Mutating a minibinder against a Pandoraea hydratase

The target, 2-hydroxyhexa-2,4-dienoate hydratase from Pandoraea, possibly one domain of it: MFETPTVESLAQLLADTRRGDTPIASPAPALLPVDFDAAYAVQLRTLDLLGETIAAWKVGAKTPMDLPNCAPIPASVVSDAGCTLALGDFFRPGLELEIAFRLARDIKPGIYDEREALMFVGETLVTIEITDSRFATSGLDSRFTLADLQNNGALVIGSGRAYDASLDYLTPKLTFSLDGVNIAPADTGFNTGGDPRTLLTWLVNHNGKRGITMHAGAVITCGSCLGMLPARGAGVLRGTIDGIGEASVTLK

The starting binder, 65 residues long: MRSERNLRARLAYFIFRARKQGNEEALELVLRAREEGDLDLMSLVVEMMMERMSDDDDDDDDFYY

A model of the two together, with the target as the first chain:
């Protein structure tokens, strides 16, 4: 399928903005993707223009009742726990702690129920997502945000364990700290999109419908368990999720 | 028919929403449904909370997840 002129123009703008040091001040209304399928096309075209491969996916939803959405995460912004990230590399950094899955096998395009989708999972693990935006303003139409890789800035891959259906995926106990000081909001341990396994299943089928094979080793990060915290400054950021593992990153 | 796991995910969302809104009546109702664990009660409470939602509620907020 050929990209429309609007998809190409927005993808080029987002790719240029990721390479540069100035966010988009006010996107022309004509750049707005005509629908969510167009926003998804912008995601893939942006990575192609950047010469990126996909190392991970994010999936989430505003509420457990809403249709999920997703974005690929470029390999260049995926790092292992214990890495250092410079906050100055992001326009508007935010901090998120998430449950993720790592695939043990390739998933070819198909239609899978949840039991079948989970058979492809090898591990459950902890991630820290650094959110960002290529737009200088907030409150934009969600099709712009979706096109902008759903506000991904970076992903830090933590530790995990073999997949275990018995874990508490809905209300996990967690910690989140900067230089040993708790920054987790009160009443956390809740994913607005619901069960990560339901979100994973949606992603697998969504990508299957788009003809995308998800490869063994790919990480699927399933949305924050504590909302989003604006980055507070330099320090060692560390998160734990009971029964699963931990992730850490030094922010400079 | 919704599964228990799906109902519990929706209850968790409505607990979060009730706390954010300061709606103590709704919070007590949802917490009680969760703690009792009766599938019919949870389904009823989820249906009630969904009926109270507004499509235009907080549309302009940035959402991160």
């Amino acid at each position: 399928m050929f990209e429309t002129p609007t998809v190409e123009s927005l993808a080029q703008l987002l790719a240029d903005t990721r390479r540069g040091d100035t966010p988009i001040a006010s996107p022309a209304p004509a750049l707005l993707p005509v629908d969510f399928d167009a926003a998804y096309a912008v995601q893939l075209r942006t990575l192609d223009l950047l010469g990126e491969t996909i190392a991970a996916w994010k999936v989430g939803a505003k509420t457990p009742m809403d249709l999920p959405n997703c974005a690929p995460i470029p390999a260049s912004v995926v790092s292992d726990a214990g890495c250092t990230l410079a906050l100055g590399d992001f326009f508007r950094p935010g901090l998120e702690l998430e449950i993720a899955f790592r695939l043990a096998r390739d998933i070819k395009p198909g239609i899978y129920d949840e039991r079948e989708a989970l058979m492809f999972v090898g591990e459950t693990l902890v991630t820290i997502e650094i959110t960002d935006s290529r737009f200088a303003t907030s409150g934009l139409d969600s099709r712009f945000t979706l096109a902008d890789l759903q506000n991904n800035g970076a992903l830090v891959i933590g530790s995990g364990r073999a997949y275990d259906a018995s874990l508490d995926y809905l209300t996990p106990k967690l910690t989140f700290s900067l230089d040993g000081v708790n920054i987790a909001p009160a009443d956390t341990g809740f994913n607005t999109g619901g069960d990560p396994r339901t979100l994973l299943t949606w992603l697998v089928n969504h990508n299957g419908k788009r003809g995308i094979t998800m490869h063994a080793g790919a990480v699927i990060t399933c949305g924050s368990c504590l909302g989003m915290l604006p980055a507070r400054g330099a320090g060692v950021l560390r998160g734990t999720i009971d029964g699963i593992g931990e992730a850490s990153v030094t922010l400079k | 028919m919704r599964s228990e796991r799906n109902l519990r995910a929706r209850l968790a969302y409505f607990i979060f929403r009730a706390r954010k809104q300061g709606n103590e009546e709704a919070l007590e109702l949802v917490l009680r449904a969760r703690e009792e664990g009766d599938l019919d009660l949870m389904s009823l409470v989820v249906e009630m909370m969904m009926e109270r939602m507004s499509d235009d509620d907080d549309d302009d907020d940035d959402f991160y997840y």

The site had two parts. The binder's first helix lay across target loops bearing T63, P64, M65 and F190, with one end near the charged E114, D195 and R197, while M50 and M53 of its third helix also leaned on target M65. Its acidic tail ended in F63, Y64 and Y65, which reached target residues including K62, N69, T131, N151 and M228. All structures and binding effects described here were computed, and none was measured. Each design was built on the best so far, the incumbent, and compared with it.

The first design carried R5L. In the binder's first helix, R5 formed salt bridges with target E114 and D195, hydrogen-bonded to T198 and lay against the like-charged R197. The mutant was predicted to bind worse, and no reliable pose emerged. Leucine can make none of those polar bonds, which may have mattered in this background.

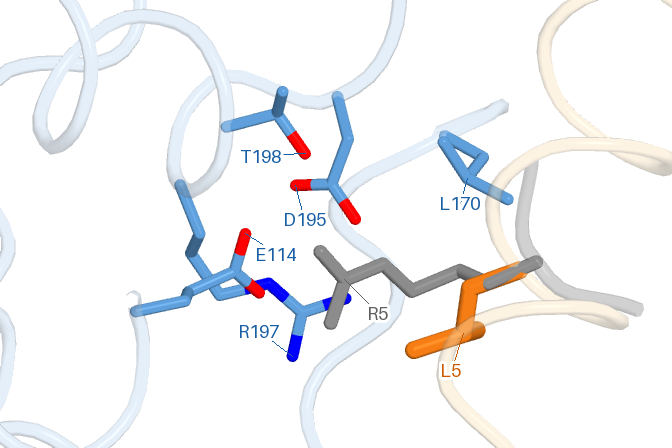
R5L near target E114, D195, R197 and T198, with the old side chain gray, the new one orange and target residues blue. The close-ups each come from a single predicted structure, whose polar contacts are dashed; a bond that most other predictions lack is treated as absent in the text.

D60G removed a tail aspartate that had no stable contact with the target. Predicted affinity was essentially unchanged. The glycine found no partner either, though binder D58 gained a salt bridge to target K62. The side chain at 60 seemed dispensable.

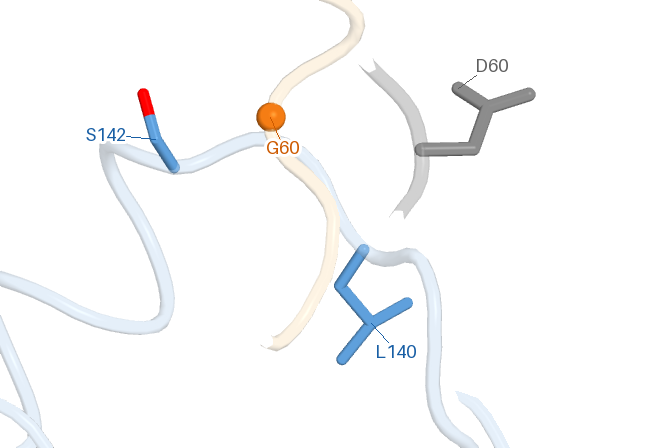
D60G near target L140 and S142, with the old binder superposed on the new pose.

Y64T replaced a tail ring that rested on target T131, N151 and M228. This design was predicted to bind about as well as the incumbent. Threonine reached only N151, suggesting that the ring's wider footprint added little.

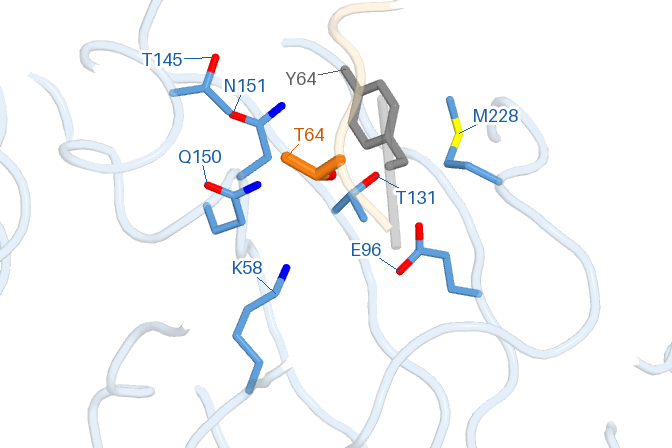
Y64T with target residues including T131, N151 and M228.

Y65S altered the terminal residue, which lay against target G60, A61, K62 and N69 and hydrogen-bonded to N69 and Q150. Predicted affinity held level. Serine made no lasting contact, the pose shifted, and binder Y64 left T131 and N151 while binder F16 gained T192. The rearrangement may have compensated, or the tail may have contributed less than it appeared to.

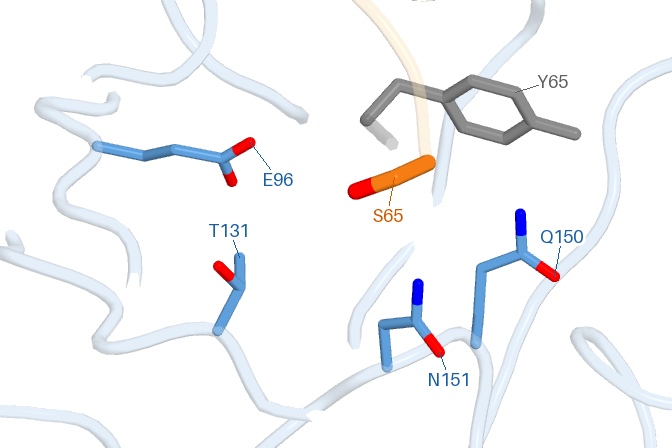
Y65S near target E96, T131, Q150 and N151, with the old binder superposed on the new pose.

Back in the first helix, F16M exchanged a ring that sat against target F190. There was no appreciable change in predicted binding. Methionine covered F190 too, so an aromatic pairing was apparently unnecessary.

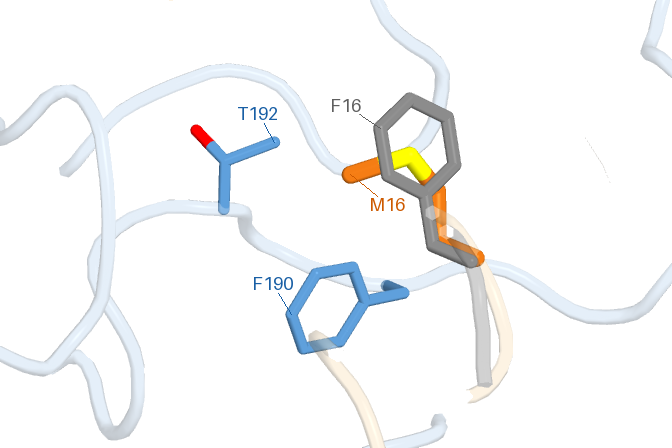
F16M beside target F190 and T192.

The next design combined S54R and D62N. S54, in the third helix, had no regular partner, while tail residue D62 touched target S138 and hydrogen-bonded to the G139 backbone. Predicted affinity stayed about where it was. R54 remained unengaged and N62 only grazed target K62, so the aspartate's contacts looked expendable.

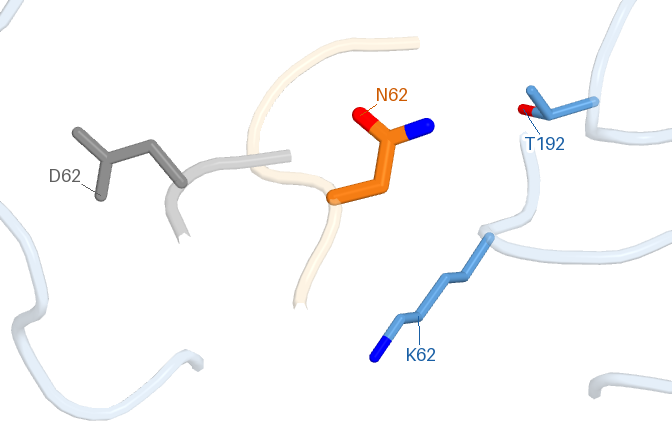
D62N near target K62 and T192, with the old binder superposed on the new pose.

R10Q changed a first-helix arginine that leaned on target M65. The design was predicted to bind much as before. Glutamine touched both P64 and M65, which suggested that packing here did not depend on a positive charge.

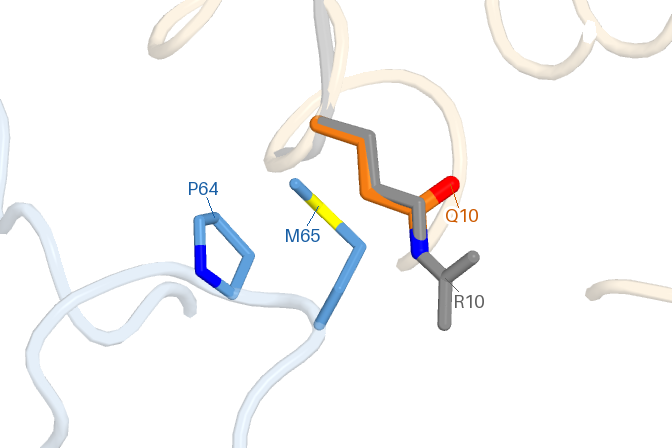
R10Q beside target P64 and M65.

R5K kept the charge of the arginine that bridged target E114 and D195 and bonded to T198. Predicted affinity fell, and the complex could not be modelled with confidence. Lysine lacks arginine's broad array of hydrogen-bond donors, and charge alone was apparently no substitute. The starting binder remained the incumbent.

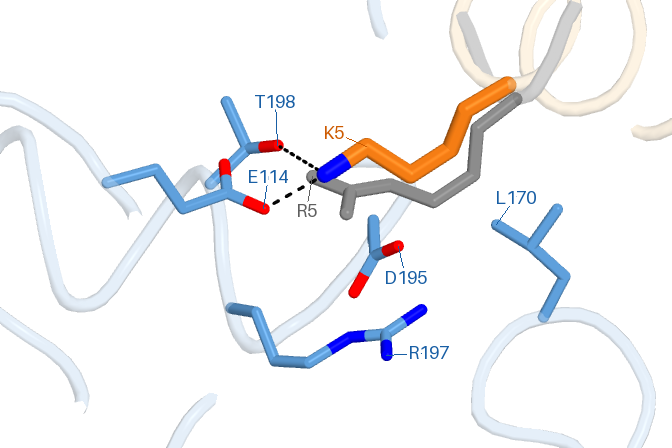
R5K near target E114, L170, D195, R197 and T198.

A12Q and Y64W came together, the first replacing a helix alanine that touched target F190, the second the tail tyrosine on T131, N151 and M228. The pair was predicted to bind better and became the incumbent. Q12 kept F190 and extended to T171, W64 rested on M228, and binder F16 picked up T192. The longer glutamine may have filled out the edge of the helix interface, but this design could not separate the two mutations.

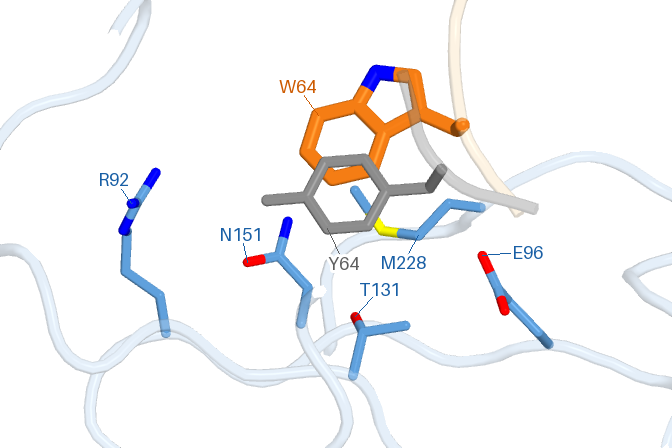
Y64W with target R92, E96, T131, N151 and M228.

Y13L altered the middle of the first helix, where tyrosine spanned target T63, P64, M65, F190 and T192. Predicted affinity fell sharply, with no dependable pose. Leucine was probably too small to join the two target loops as a broad ring could.

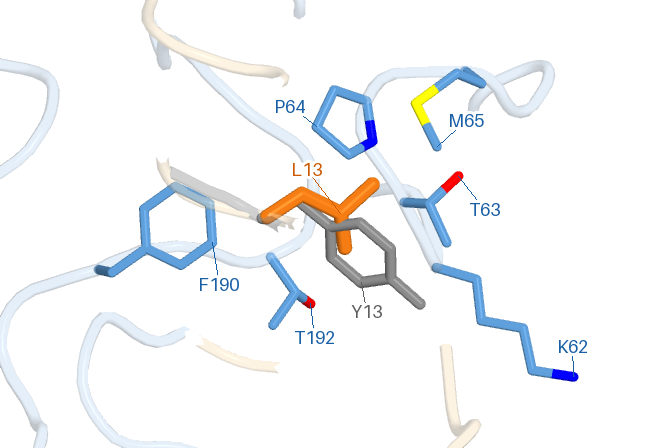
Y13L among target K62, T63, P64, M65, F190 and T192, with the variant superposed on the earlier pose.

R5L was then made in the background containing Q12 and W64, where R5 still engaged target E114, D195, R197 and T198. It was predicted to bind better and was carried forward. Leucine lay against E114, D195 and R197. Binder A9 gained P64 and G194, and R10 gained P64, while R19 lost D187. Perhaps a helix better secured elsewhere could spare the salt bridges and benefit from losing the repulsion with R197. The contacts did not fully explain the reversal from the first design.

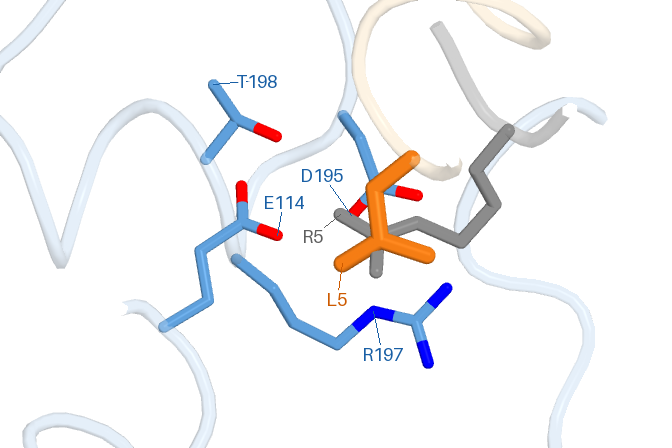
R5L beside target E114, D195, R197 and T198.

A9D and D61L changed the helix alanine nestled against target P64 and G194 and a tail aspartate that brushed K62. This design was predicted to bind far worse. D9 added L170 and a hydrogen bond to the D195 backbone, but brought its charge close to that of D195, while L61 only skimmed K62, T63 and T192. The pose shifted, pulling binder L5 off R197 and R10 off P64. Crowding and repulsion at position 9 were plausible causes, though D61L could have contributed.

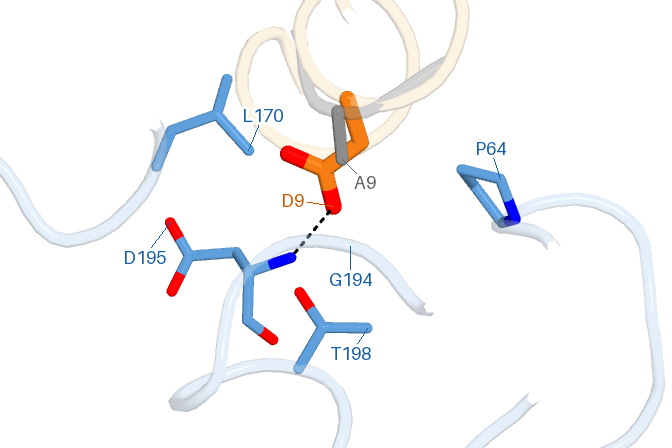
A9D among target P64, L170, G194, D195 and T198.

Y13W enlarged the ring spanning target T63, P64, M65, F190 and T192, and W64Y restored tyrosine where tryptophan now touched N151 and M228. Predicted affinity was little altered, so the incumbent stayed. W13 kept the same partners, Y64 regained T131, and the tail added contacts, including a salt bridge from D59 to target K62. Unless the effects cancelled, either large ring suited either position.

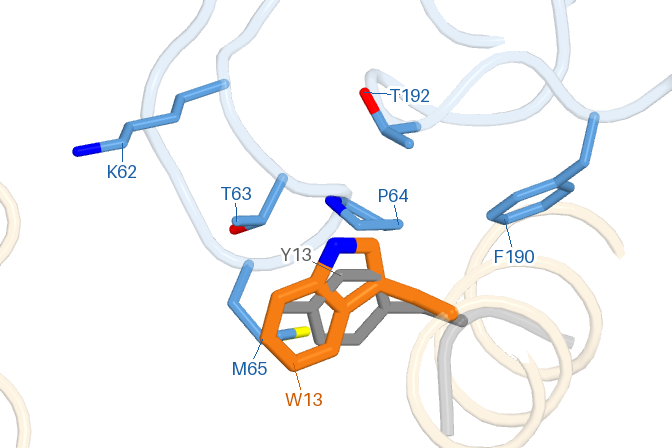
Y13W among target K62, T63, P64, M65, F190 and T192.

A9I and F16V placed two beta-branched residues in the first helix, where A9 met target P64 and G194 and F16 met F190 and T192. A steep fall in predicted affinity followed, and no convincing pose was found. Isoleucine may have been too bulky for so close an approach, valine may have been too short to reach F190, and both favor helices less than alanine does. Neither could be blamed alone.

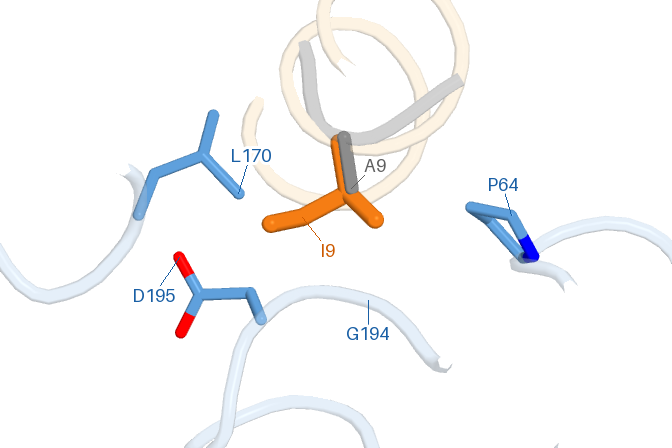
A9I near target P64, L170, G194 and D195, with the variant superposed on the earlier pose.

F14N replaced a first-helix ring whose one target partner was M65. The mutant was predicted to bind much worse and had no trustworthy pose. A small polar amide probably broke up the hydrophobic cradle around M65, and may also have unsettled the binder's own helix.

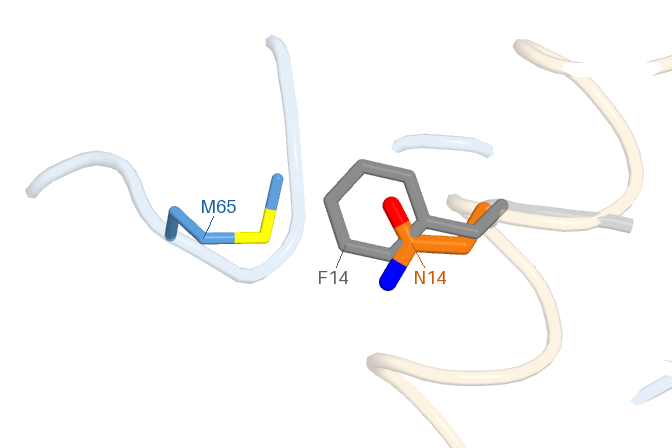
F14N beside target M65, with the variant superposed on the earlier pose.

R2P and F16H changed an N-terminal loop residue with no persistent contact and the ring on target F190 and T192. Predicted affinity rose, and this became the incumbent. P2 stayed clear of the target, H16 kept F190, and binder N6 gained T198. Proline may have ordered the start of the helix, or a more polar ring may have suited the interface rim, but the credit could not be divided.

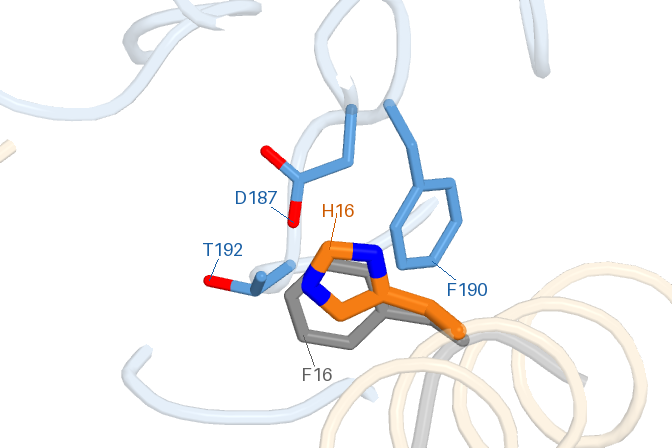
F16H near target D187, F190 and T192.

S3R replaced the serine, just ahead of the first helix, that hydrogen-bonded to target E114. Predicted affinity dropped a long way. Despite its opposite charge, the arginine held on to neither E114 nor anything else. Binder N6 lost T198, and both N6 and R10 lost hydrogen bonds to the P64 backbone. The short serine had probably helped seat this end of the helix.

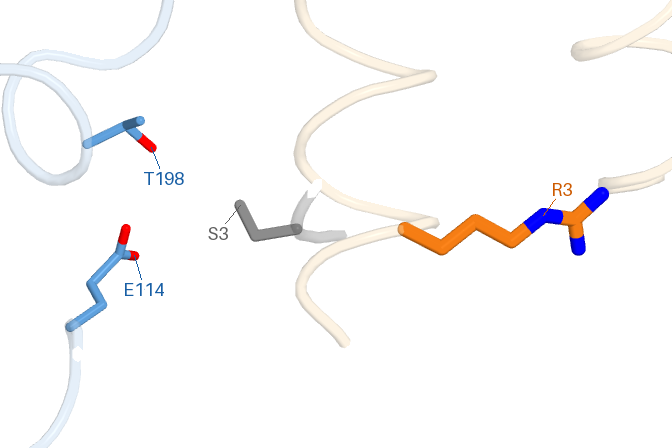
S3R near target E114 and T198.

The best design therefore carried R2P, R5L, A12Q, F16H and Y64W. It had a confidently modelled interface and was predicted to bind far better than the start.

Its sequence: MPSELNLRARLQYFIHRARKQGNEEALELVLRAREEGDLDLMSLVVEMMMERMSDDDDDDDDFWY

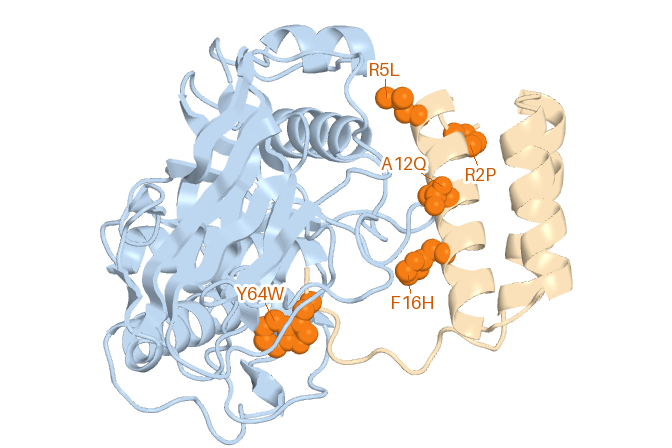
The final complex, with the target pale blue, the binder pale orange and side chains that differ from the start as orange spheres.

For this target, the predictions favored an interface carried by the binder's first helix. They favored a large aromatic at 13, tyrosine or tryptophan, spanning target P64, M65 and F190, and phenylalanine at 14 against M65. A small residue at 9 suited the close approach to P64 and G194, and serine at 3 suited E114. Glutamine at 12 and histidine at 16 flanked F190 in the best design, though each arrived with another mutation. Leucine at 5 was favored only once Q12 and W64 were present. The tail tolerated most changes, and extra contacts there were a poor guide to predicted affinity. The changes to avoid were a smaller nonaromatic residue at 13, a small polar one at 14, arginine at 3, lysine at 5 in the starting background and, less certainly, bulk or negative charge at 9.